# Reading an antibody interface on a DUF7054 domain, one edit at a time

The most distinctive feature of this site was a phenylalanine on a loop of the target, a greasy aromatic ring beside a proline, with charged and polar residues not far away. An antibody that settles here has to cover that ring and also satisfy its neighbors. The target was a DUF7054 domain-containing protein from Arachis, the peanut genus, and the sequence shown may be one domain of it.

Target sequence: MGGSVSSPGGSLKKSECGVGPTKMLLKVTVENSLGAIQVLMRPEDTVADLIKAVLSIYAYEKRRPPLKDTPPHSYDLHYSPFTLQSLNPNDKLKNLGSRNFFLCSRPPTF

The binder was an antibody Fv, with a heavy chain (HC) and a light chain (LC). Both are numbered straight along the sequence as shown, not by an antibody scheme.

Starting design: VH: EVQLVESGGGLVQPGGSLRLSCAASEFTFSKYAMSWVRQAPGKGLEWVSVIIGRDRANYADSVKGRFTISRDNSKNTLYLQMNSLRAEDTGVYYCARMGGREGDYWGQGTLVTVSS VL: DIQMTQSPSSLSASVGDRVTITCQASQDIFDNLNWYQQKPGKAPKLLIFDANNLQTGVPSRFSASGSGTDFTFTISSLQPEDIATYYCHQYGSFPWTFGQGTRLEIK

Nothing here was tested at the bench: the structures, and every effect on binding, are a model's predictions. Whether any of these designs really binds is unknown.

The phenylalanine is target Phe82, and its neighbor is target Pro81. In the starting model, HC Ala33, HC Met98, LC Tyr91 and LC Trp96 all packed against Phe82, and the two light-chain residues also covered Pro81. Around that center, HC Lys31 bonded to target Leu84 and Gln85, and HC Ile52 packed on Leu84. HC Arg56 formed a salt bridge with target Glu31. LC Phe30 lay against target Lys27 and Ala36, and LC Asn32 hydrogen-bonded to target Thr29. Each step below was compared with the working design, meaning the best one so far.

Step 1. The edit was glycine in place of HC Arg54, in CDR-H2: predicted to bind about as well as before, so the working design stayed as it was. Arg54 had no steady contact with the target, and Gly54 only grazed target Pro107. An arginine that touches nothing probably has little to lose when it is cut back to glycine.

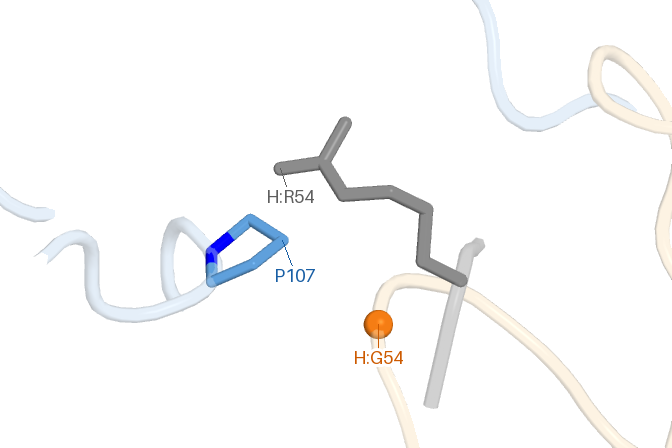
Glycine in place of HC Arg54, near target Pro107; in this and the other close-ups the old side chain is gray, the new one orange and the target's residues blue. The close-ups each come from a single predicted structure, whose polar contacts are dashed; only those that persist from model to model count as bonds in the text.

Step 2. The edit was phenylalanine in place of HC Ala33, in CDR-H1. Predicted direction for binding: downward, and by a large margin. The working design was kept. Ala33 had packed on target Phe82 and shared a backbone-to-backbone hydrogen bond with it. With Phe33, the model could not settle on a reliable placement, so there were no new contacts to read. The likeliest reason is size: a large ring may not fit where a small side chain sat against the target.

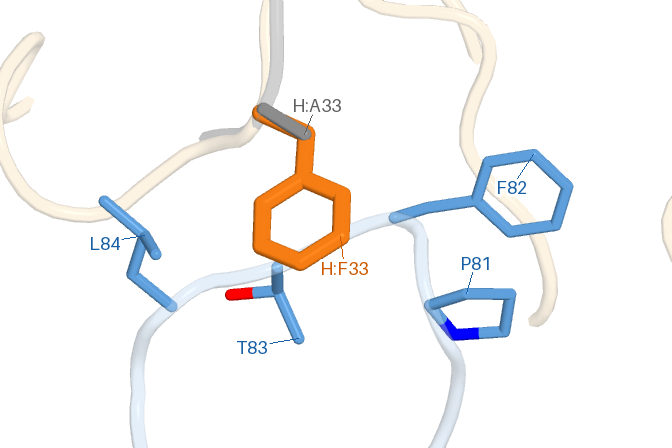
Phenylalanine in place of HC Ala33, with target Pro81, Phe82, Thr83 and Leu84.

Step 3. Here the binder was changed by putting leucine in place of LC Tyr91, in CDR-L3, and the predicted outcome was a steep decline. The edit was dropped. Tyr91 had packed on target Pro81 and Phe82, at the heart of the site. The model gave no trustworthy placement for the leucine variant. Leucine is nonpolar too, so greasiness alone was apparently not enough; the aromatic ring of tyrosine may be what this spot needs.

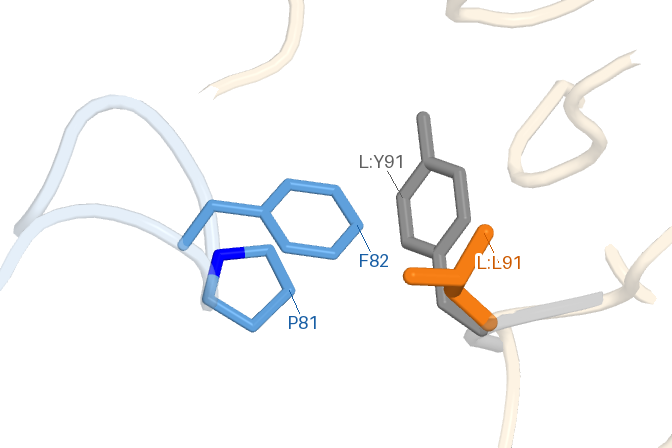
Leucine in place of LC Tyr91, with the variant laid onto the earlier design's pose, beside target Pro81 and Phe82.

Step 4. The edit was histidine in place of HC Asn58, in CDR-H2. Taken alone, this variant was predicted to bind the target more tightly than the working design, and it became the new one. Asn58 had made only slight contact with target Glu31 and Asn32. His58 hydrogen-bonded to Glu31 and packed against it. A larger, polar ring beside an acidic residue is a plausible source of the gain.

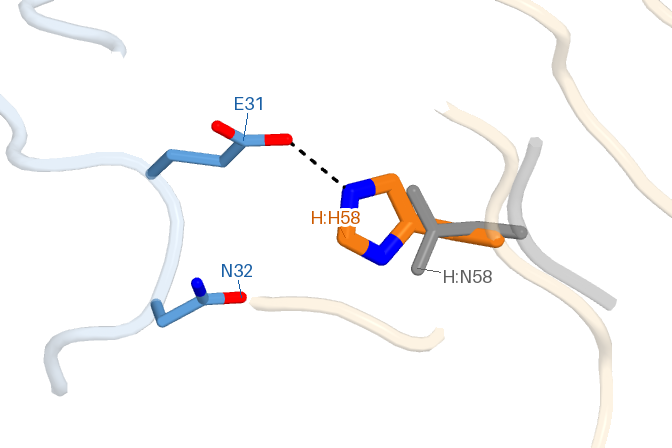
Histidine in place of HC Asn58, with target Glu31 and Asn32.

Step 5. Two edits came together in CDR-H1, glycine in place of HC Ser30 and glycine in place of HC Lys31: a weaker binder, by the model's estimate. Neither was carried forward. Position 30 brushed target Leu84 before and after. At position 31 the backbone bond with Leu84 survived, while a second hydrogen bond, from the Lys31 backbone to target Thr83, was lost. The contacts do not fully explain the decline, and the two edits cannot be told apart.

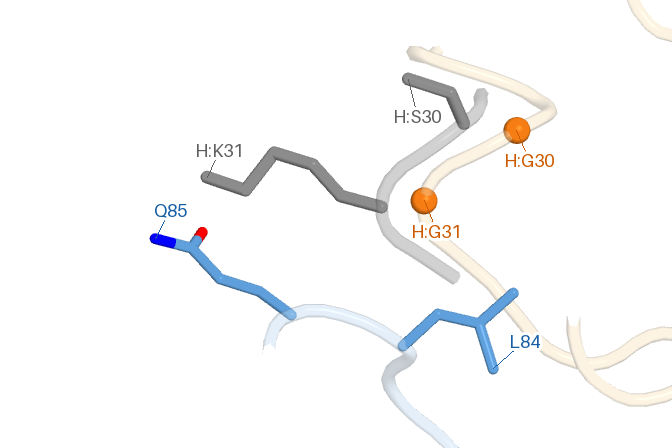
Glycine in place of HC Ser30 and of HC Lys31, with target Leu84 and Gln85.

Step 6. The edit was glycine in place of HC Ala33. Predicted direction for binding: downward. The working design kept its alanine. Gly33 held on to the backbone hydrogen bond with target Phe82 but no longer packed on that ring. HC Lys31 packed on target Gln85 in the new model, which evidently did not compensate. Alanine's one small nonpolar group probably earned its place against the phenylalanine.

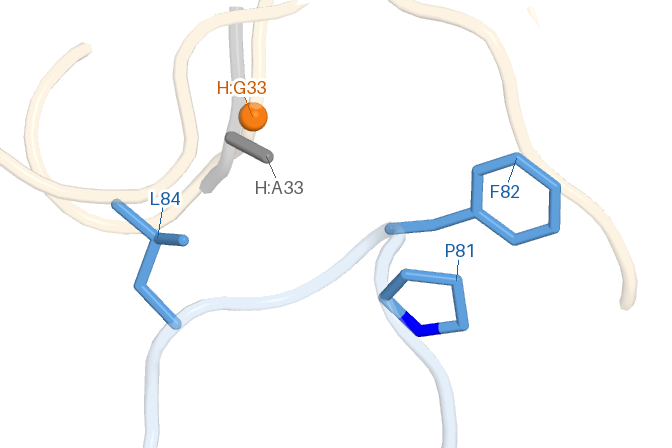
Glycine in place of HC Ala33, with target Pro81, Phe82 and Leu84.

Step 7. The binder was next changed by putting phenylalanine in place of HC Tyr32, in CDR-H1, and the predicted outcome was no real change. The working design stood. Tyr32 had only skimmed target Phe82, Thr83 and Leu84; Phe32 skimmed Phe82 and Leu84. The hydrogen bond from the HC Lys31 backbone to Thr83 disappeared as well, at no visible cost. The hydroxyl that separates tyrosine from phenylalanine was probably doing little here.

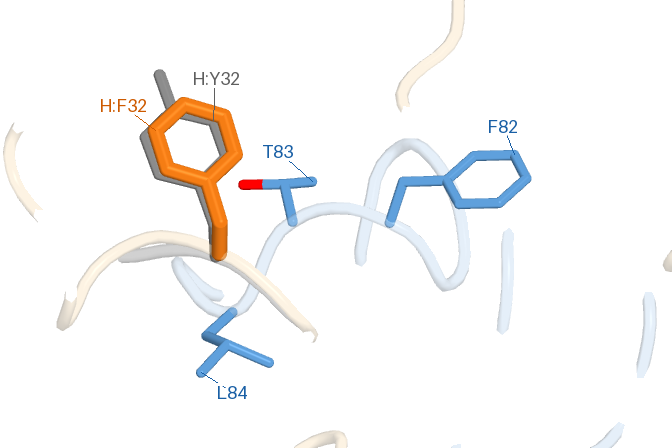
Phenylalanine in place of HC Tyr32, with target Phe82, Thr83 and Leu84.

Step 8. The edit was tyrosine in place of HC Gly99, in CDR-H3. On its own, this variant was predicted to bind far less tightly than the working design, which therefore stayed. Gly99 had lightly touched target Phe82. With Tyr99 the model again found no dependable placement, so the new contacts are unknown. Swapping the smallest residue for a bulky one in a closely packed region may have been the problem.

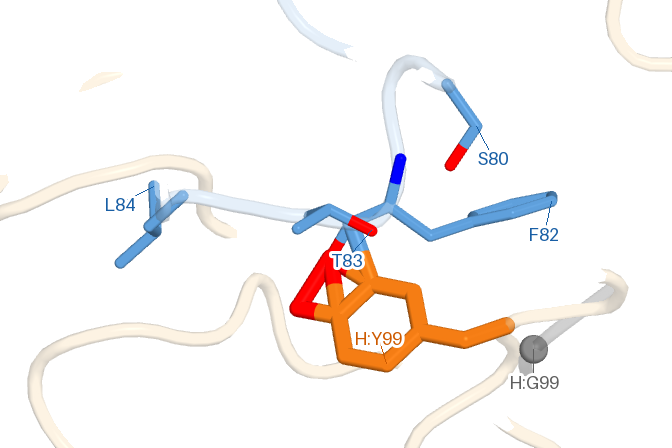
Tyrosine in place of HC Gly99, with target Ser80, Phe82, Thr83 and Leu84.

Step 9. The edit was tyrosine in place of HC Gly53, in CDR-H2: a better binder, the model predicted, and the new working design. Gly53 had barely met target Leu84. Tyr53 hydrogen-bonded to target Asp76 and packed on Asp76, His78 and Cys104. Tyrosine suits such a mixed patch, since it offers both a ring and a polar hydroxyl. Next to it, HC Arg54 now packed on target Pro107 but also sat close to target Arg106, which carries the same charge. The Lys31 backbone bond to Thr83 was lost.

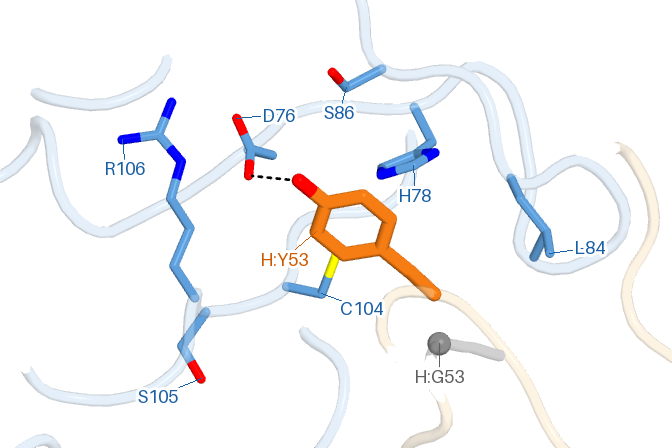
Tyrosine in place of HC Gly53, with target Asp76, His78, Leu84, Ser86, Cys104, Ser105 and Arg106.

Step 10. The edit was glutamine in place of HC Arg54. Predicted direction for binding: downward. The arginine stayed in the working design. Arg54 had packed on target Arg106 and Pro107 despite the like charges; Gln54 made no steady contact. The neighbors shifted too. HC Tyr53 packed on target Leu84 and Pro107 but gave up its hydrogen bond and packing with Asp76, and HC Ile52 came away from target Phe102. Losing the polar contact with Asp76 may have outweighed any relief from removing the charge.

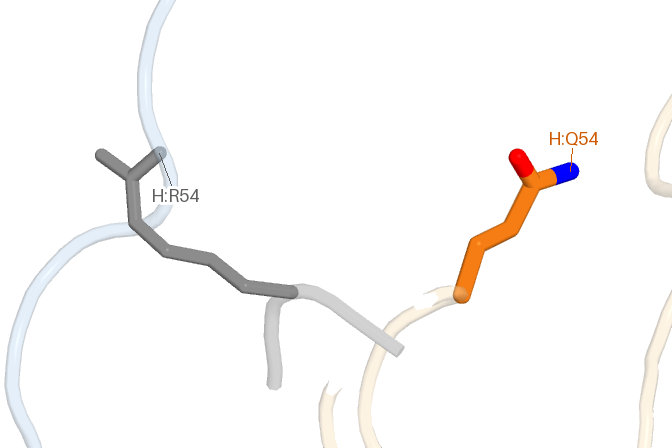
Glutamine in place of HC Arg54, with the old binder laid onto the new pose; no target residue is close enough to be drawn.

Step 11. The binder was then changed by putting tyrosine in place of LC Gly92, in CDR-L3, and the predicted outcome was a decline. The glycine was kept. Gly92 had just touched target Thr29. Tyr92 packed on target Gly35 and Ala36, and its side chain hydrogen-bonded to the Ala36 backbone. Elsewhere, HC Tyr53 packed on target Ser86, LC Asp31 formed a salt bridge with target Lys27, and LC Asn32 traded its hydrogen bond to Thr29 for one to Lys27. That looks like a richer interface, so the contacts do not explain the result.

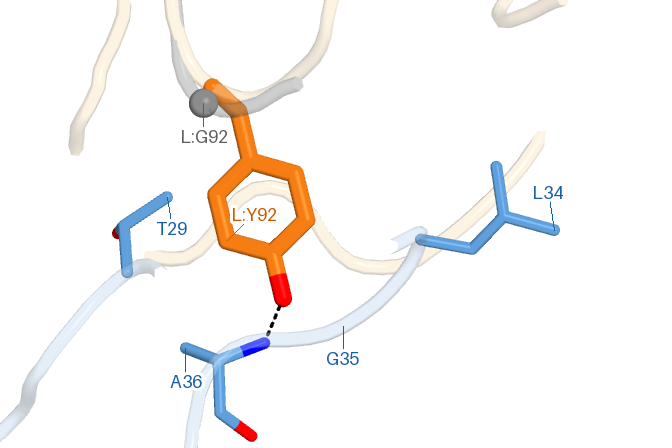
Tyrosine in place of LC Gly92, with target Thr29, Leu34, Gly35 and Ala36.

Step 12. The edit was glycine in place of HC Arg54, as in step 1, but now beside Tyr53. This variant was predicted to bind more tightly than the working design, and it replaced it. Arg54 had been packing on target Arg106 and Pro107 with like charges close together; Gly54 only grazed Pro107. HC Tyr53 added packing on target Leu84 and Pro107, and HC Arg56 packed on target Ser105. Removing a positive charge from beside Arg106 is a likely contributor, one that had not applied in step 1.

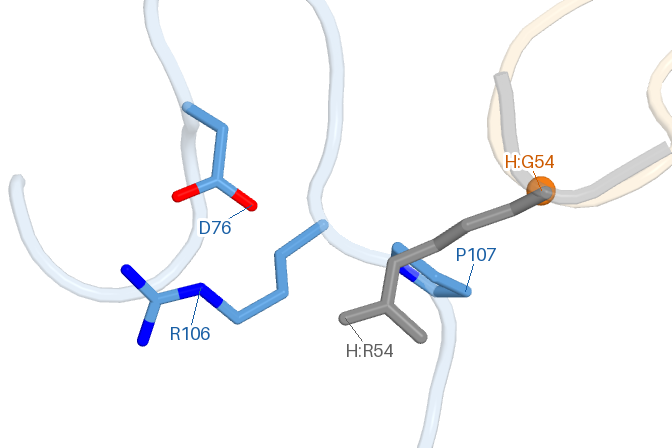
Glycine in place of HC Arg54 in the later design, with target Asp76, Arg106 and Pro107.

Step 13. The edit was proline in place of HC Met98, in CDR-H3: about as good a binder as before, according to the model. Methionine stayed. Both residues packed on target Phe82, and LC Phe94 picked up packing on target Glu31 in the variant. Two nonpolar side chains facing the same greasy ring may simply be near equals here.

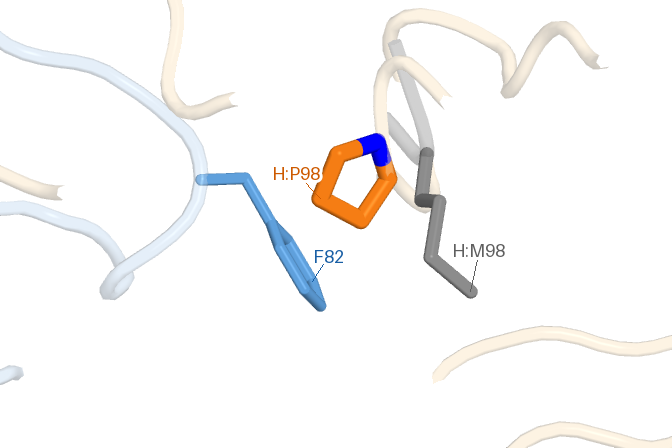
Proline in place of HC Met98, with target Phe82.

Step 14. The edit was asparagine in place of LC Tyr91. Predicted direction for binding: sharply downward. The tyrosine was kept. Tyr91 had packed on both target Pro81 and Phe82; Asn91 still reached Phe82 but lost Pro81. LC Asn32 also lost its hydrogen bond to target Thr29. A small, polar side chain is probably a poor partner for a proline and a phenylalanine.

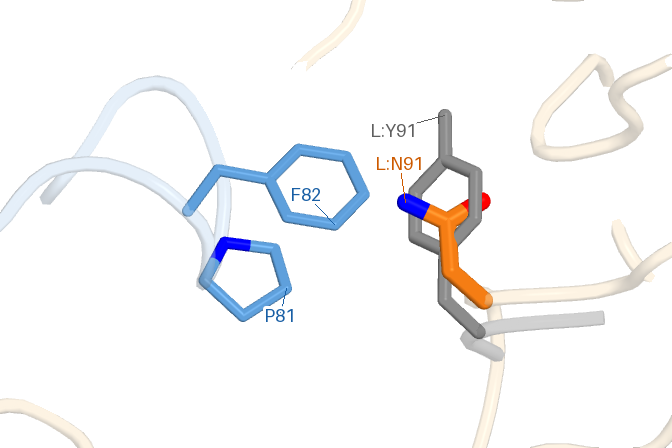
Asparagine in place of LC Tyr91, with target Pro81 and Phe82.

Step 15. Two neighboring residues of CDR-L1 were changed at once, serine in place of LC Asp31 and aspartate in place of LC Asn32, and the predicted outcome was an improvement. Both edits entered the working design. Asp31 had lightly touched target Lys27 and Asn100; Ser31 made no steady contact. Asn32 had hydrogen-bonded to target Thr29, whereas Asp32 formed a salt bridge with Lys27. LC Tyr91 lost its packing on target Pro81. The attraction of opposite charges at Lys27 is a reasonable explanation, but the pair was never split.

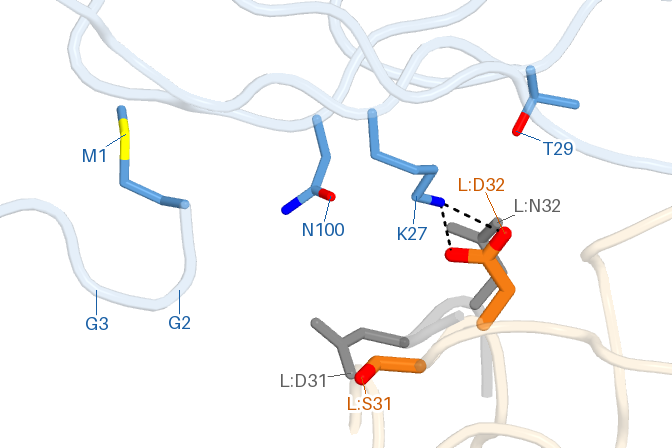
Serine in place of LC Asp31 and aspartate in place of LC Asn32, with target Met1, Gly2, Gly3, Lys27, Thr29 and Asn100.

Step 16. The edit was methionine in place of HC Ser30. On its own, this variant was predicted to bind about as tightly as the working design, which did not change. Ser30 and Met30 each brushed target Leu84 and no more. The longer nonpolar side chain apparently found no new surface to cover.

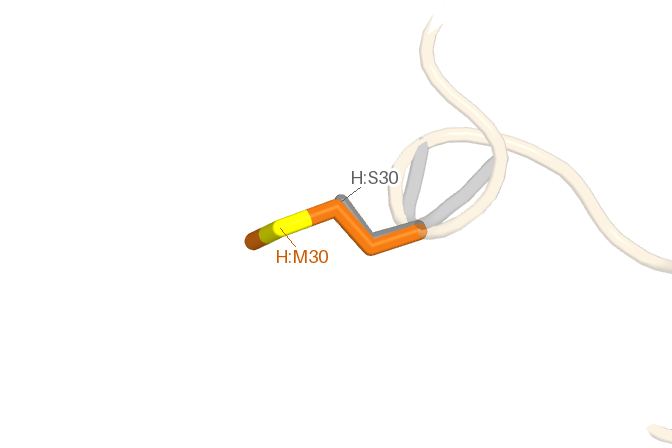
Methionine in place of HC Ser30; no target residue is close enough to be drawn.

Step 17. Two heavy-chain edits were combined, phenylalanine in place of HC Tyr53 and tyrosine in place of HC Gly99: a poorer binder, the model predicted, and neither was adopted. Phe53 kept the packing on target Asp76, His78, Leu84, Cys104 and Pro107 but lost the hydrogen bond to Asp76. Tyr99 packed on target Phe82 and Thr83, where Gly99 had only touched Phe82. The missing hydrogen bond may have mattered, though the combination cannot show which edit did the harm.

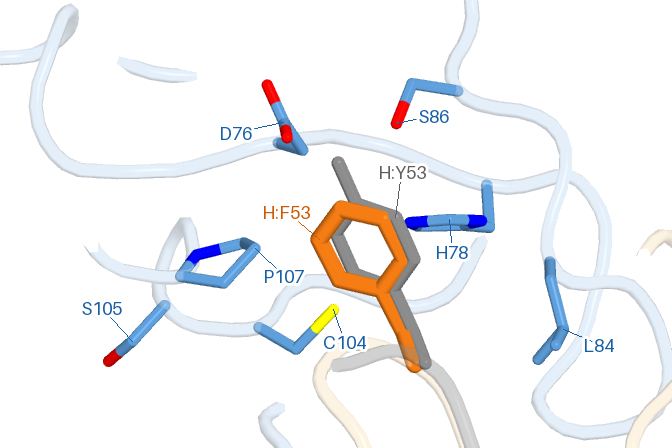
Phenylalanine in place of HC Tyr53, with target Asp76, His78, Leu84, Ser86, Cys104, Ser105 and Pro107.

The best design overall was the one reached at step 15. It carried HC Tyr53, Gly54 and His58 together with LC Ser31 and Asp32, and it was predicted to bind far better than the start. The model was confident of its interface.

Final design: VH: EVQLVESGGGLVQPGGSLRLSCAASEFTFSKYAMSWVRQAPGKGLEWVSVIIYGDRAHYADSVKGRFTISRDNSKNTLYLQMNSLRAEDTGVYYCARMGGREGDYWGQGTLVTVSS VL: DIQMTQSPSSLSASVGDRVTITCQASQDIFSDLNWYQQKPGKAPKLLIFDANNLQTGVPSRFSASGSGTDFTFTISSLQPEDIATYYCHQYGSFPWTFGQGTRLEIK

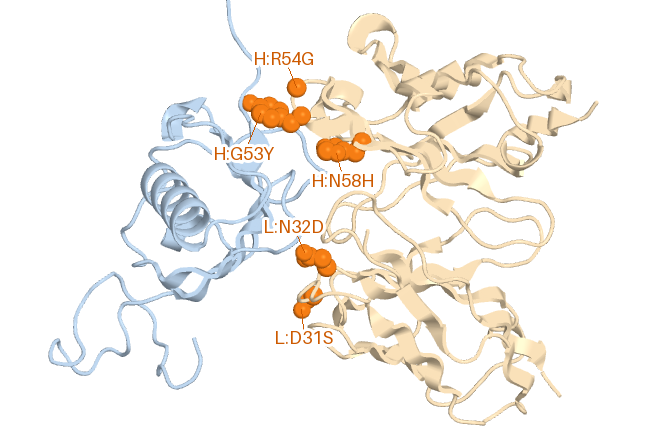
The whole final complex, target pale blue and binder pale orange, with the side chains that differ from the start as orange spheres.

What, then, does this target want from a binder? First, a snug nonpolar cover for Phe82. The predictions favored tyrosine at LC 91, where both leucine and asparagine fared far worse. They favored alanine at HC 33, since glycine gave up packing and phenylalanine was probably too large. At HC 98, methionine and proline did equally well, so a nonpolar side chain seems to be enough. LC Trp96 also covered Pro81 and Phe82 in the final model, but it was never varied.

Second, polar partners around the rim. Tyrosine at HC 53 was favored over glycine for its reach across Asp76, His78 and Cys104; its hydroxyl probably helps, though phenylalanine was tried only alongside another edit. Histidine at HC 58 was favored beside Glu31, where HC Arg56, itself untested, held a salt bridge. Aspartate at LC 32 suited Lys27, with the caveat that serine at LC 31 arrived with it.

Third, some things to avoid. The predictions disfavored arginine at HC 54 near Arg106 once Tyr53 was in place, yet glutamine there was worse still, so glycine is the safer choice. They also spoke against tyrosine at LC 92, for reasons the contacts leave open, and at HC 99, where it did badly alone and in combination. In CDR-H1, HC 32 accepted phenylalanine and HC 30 accepted methionine without a predicted change, but placing glycine at 30 and 31 together is best avoided.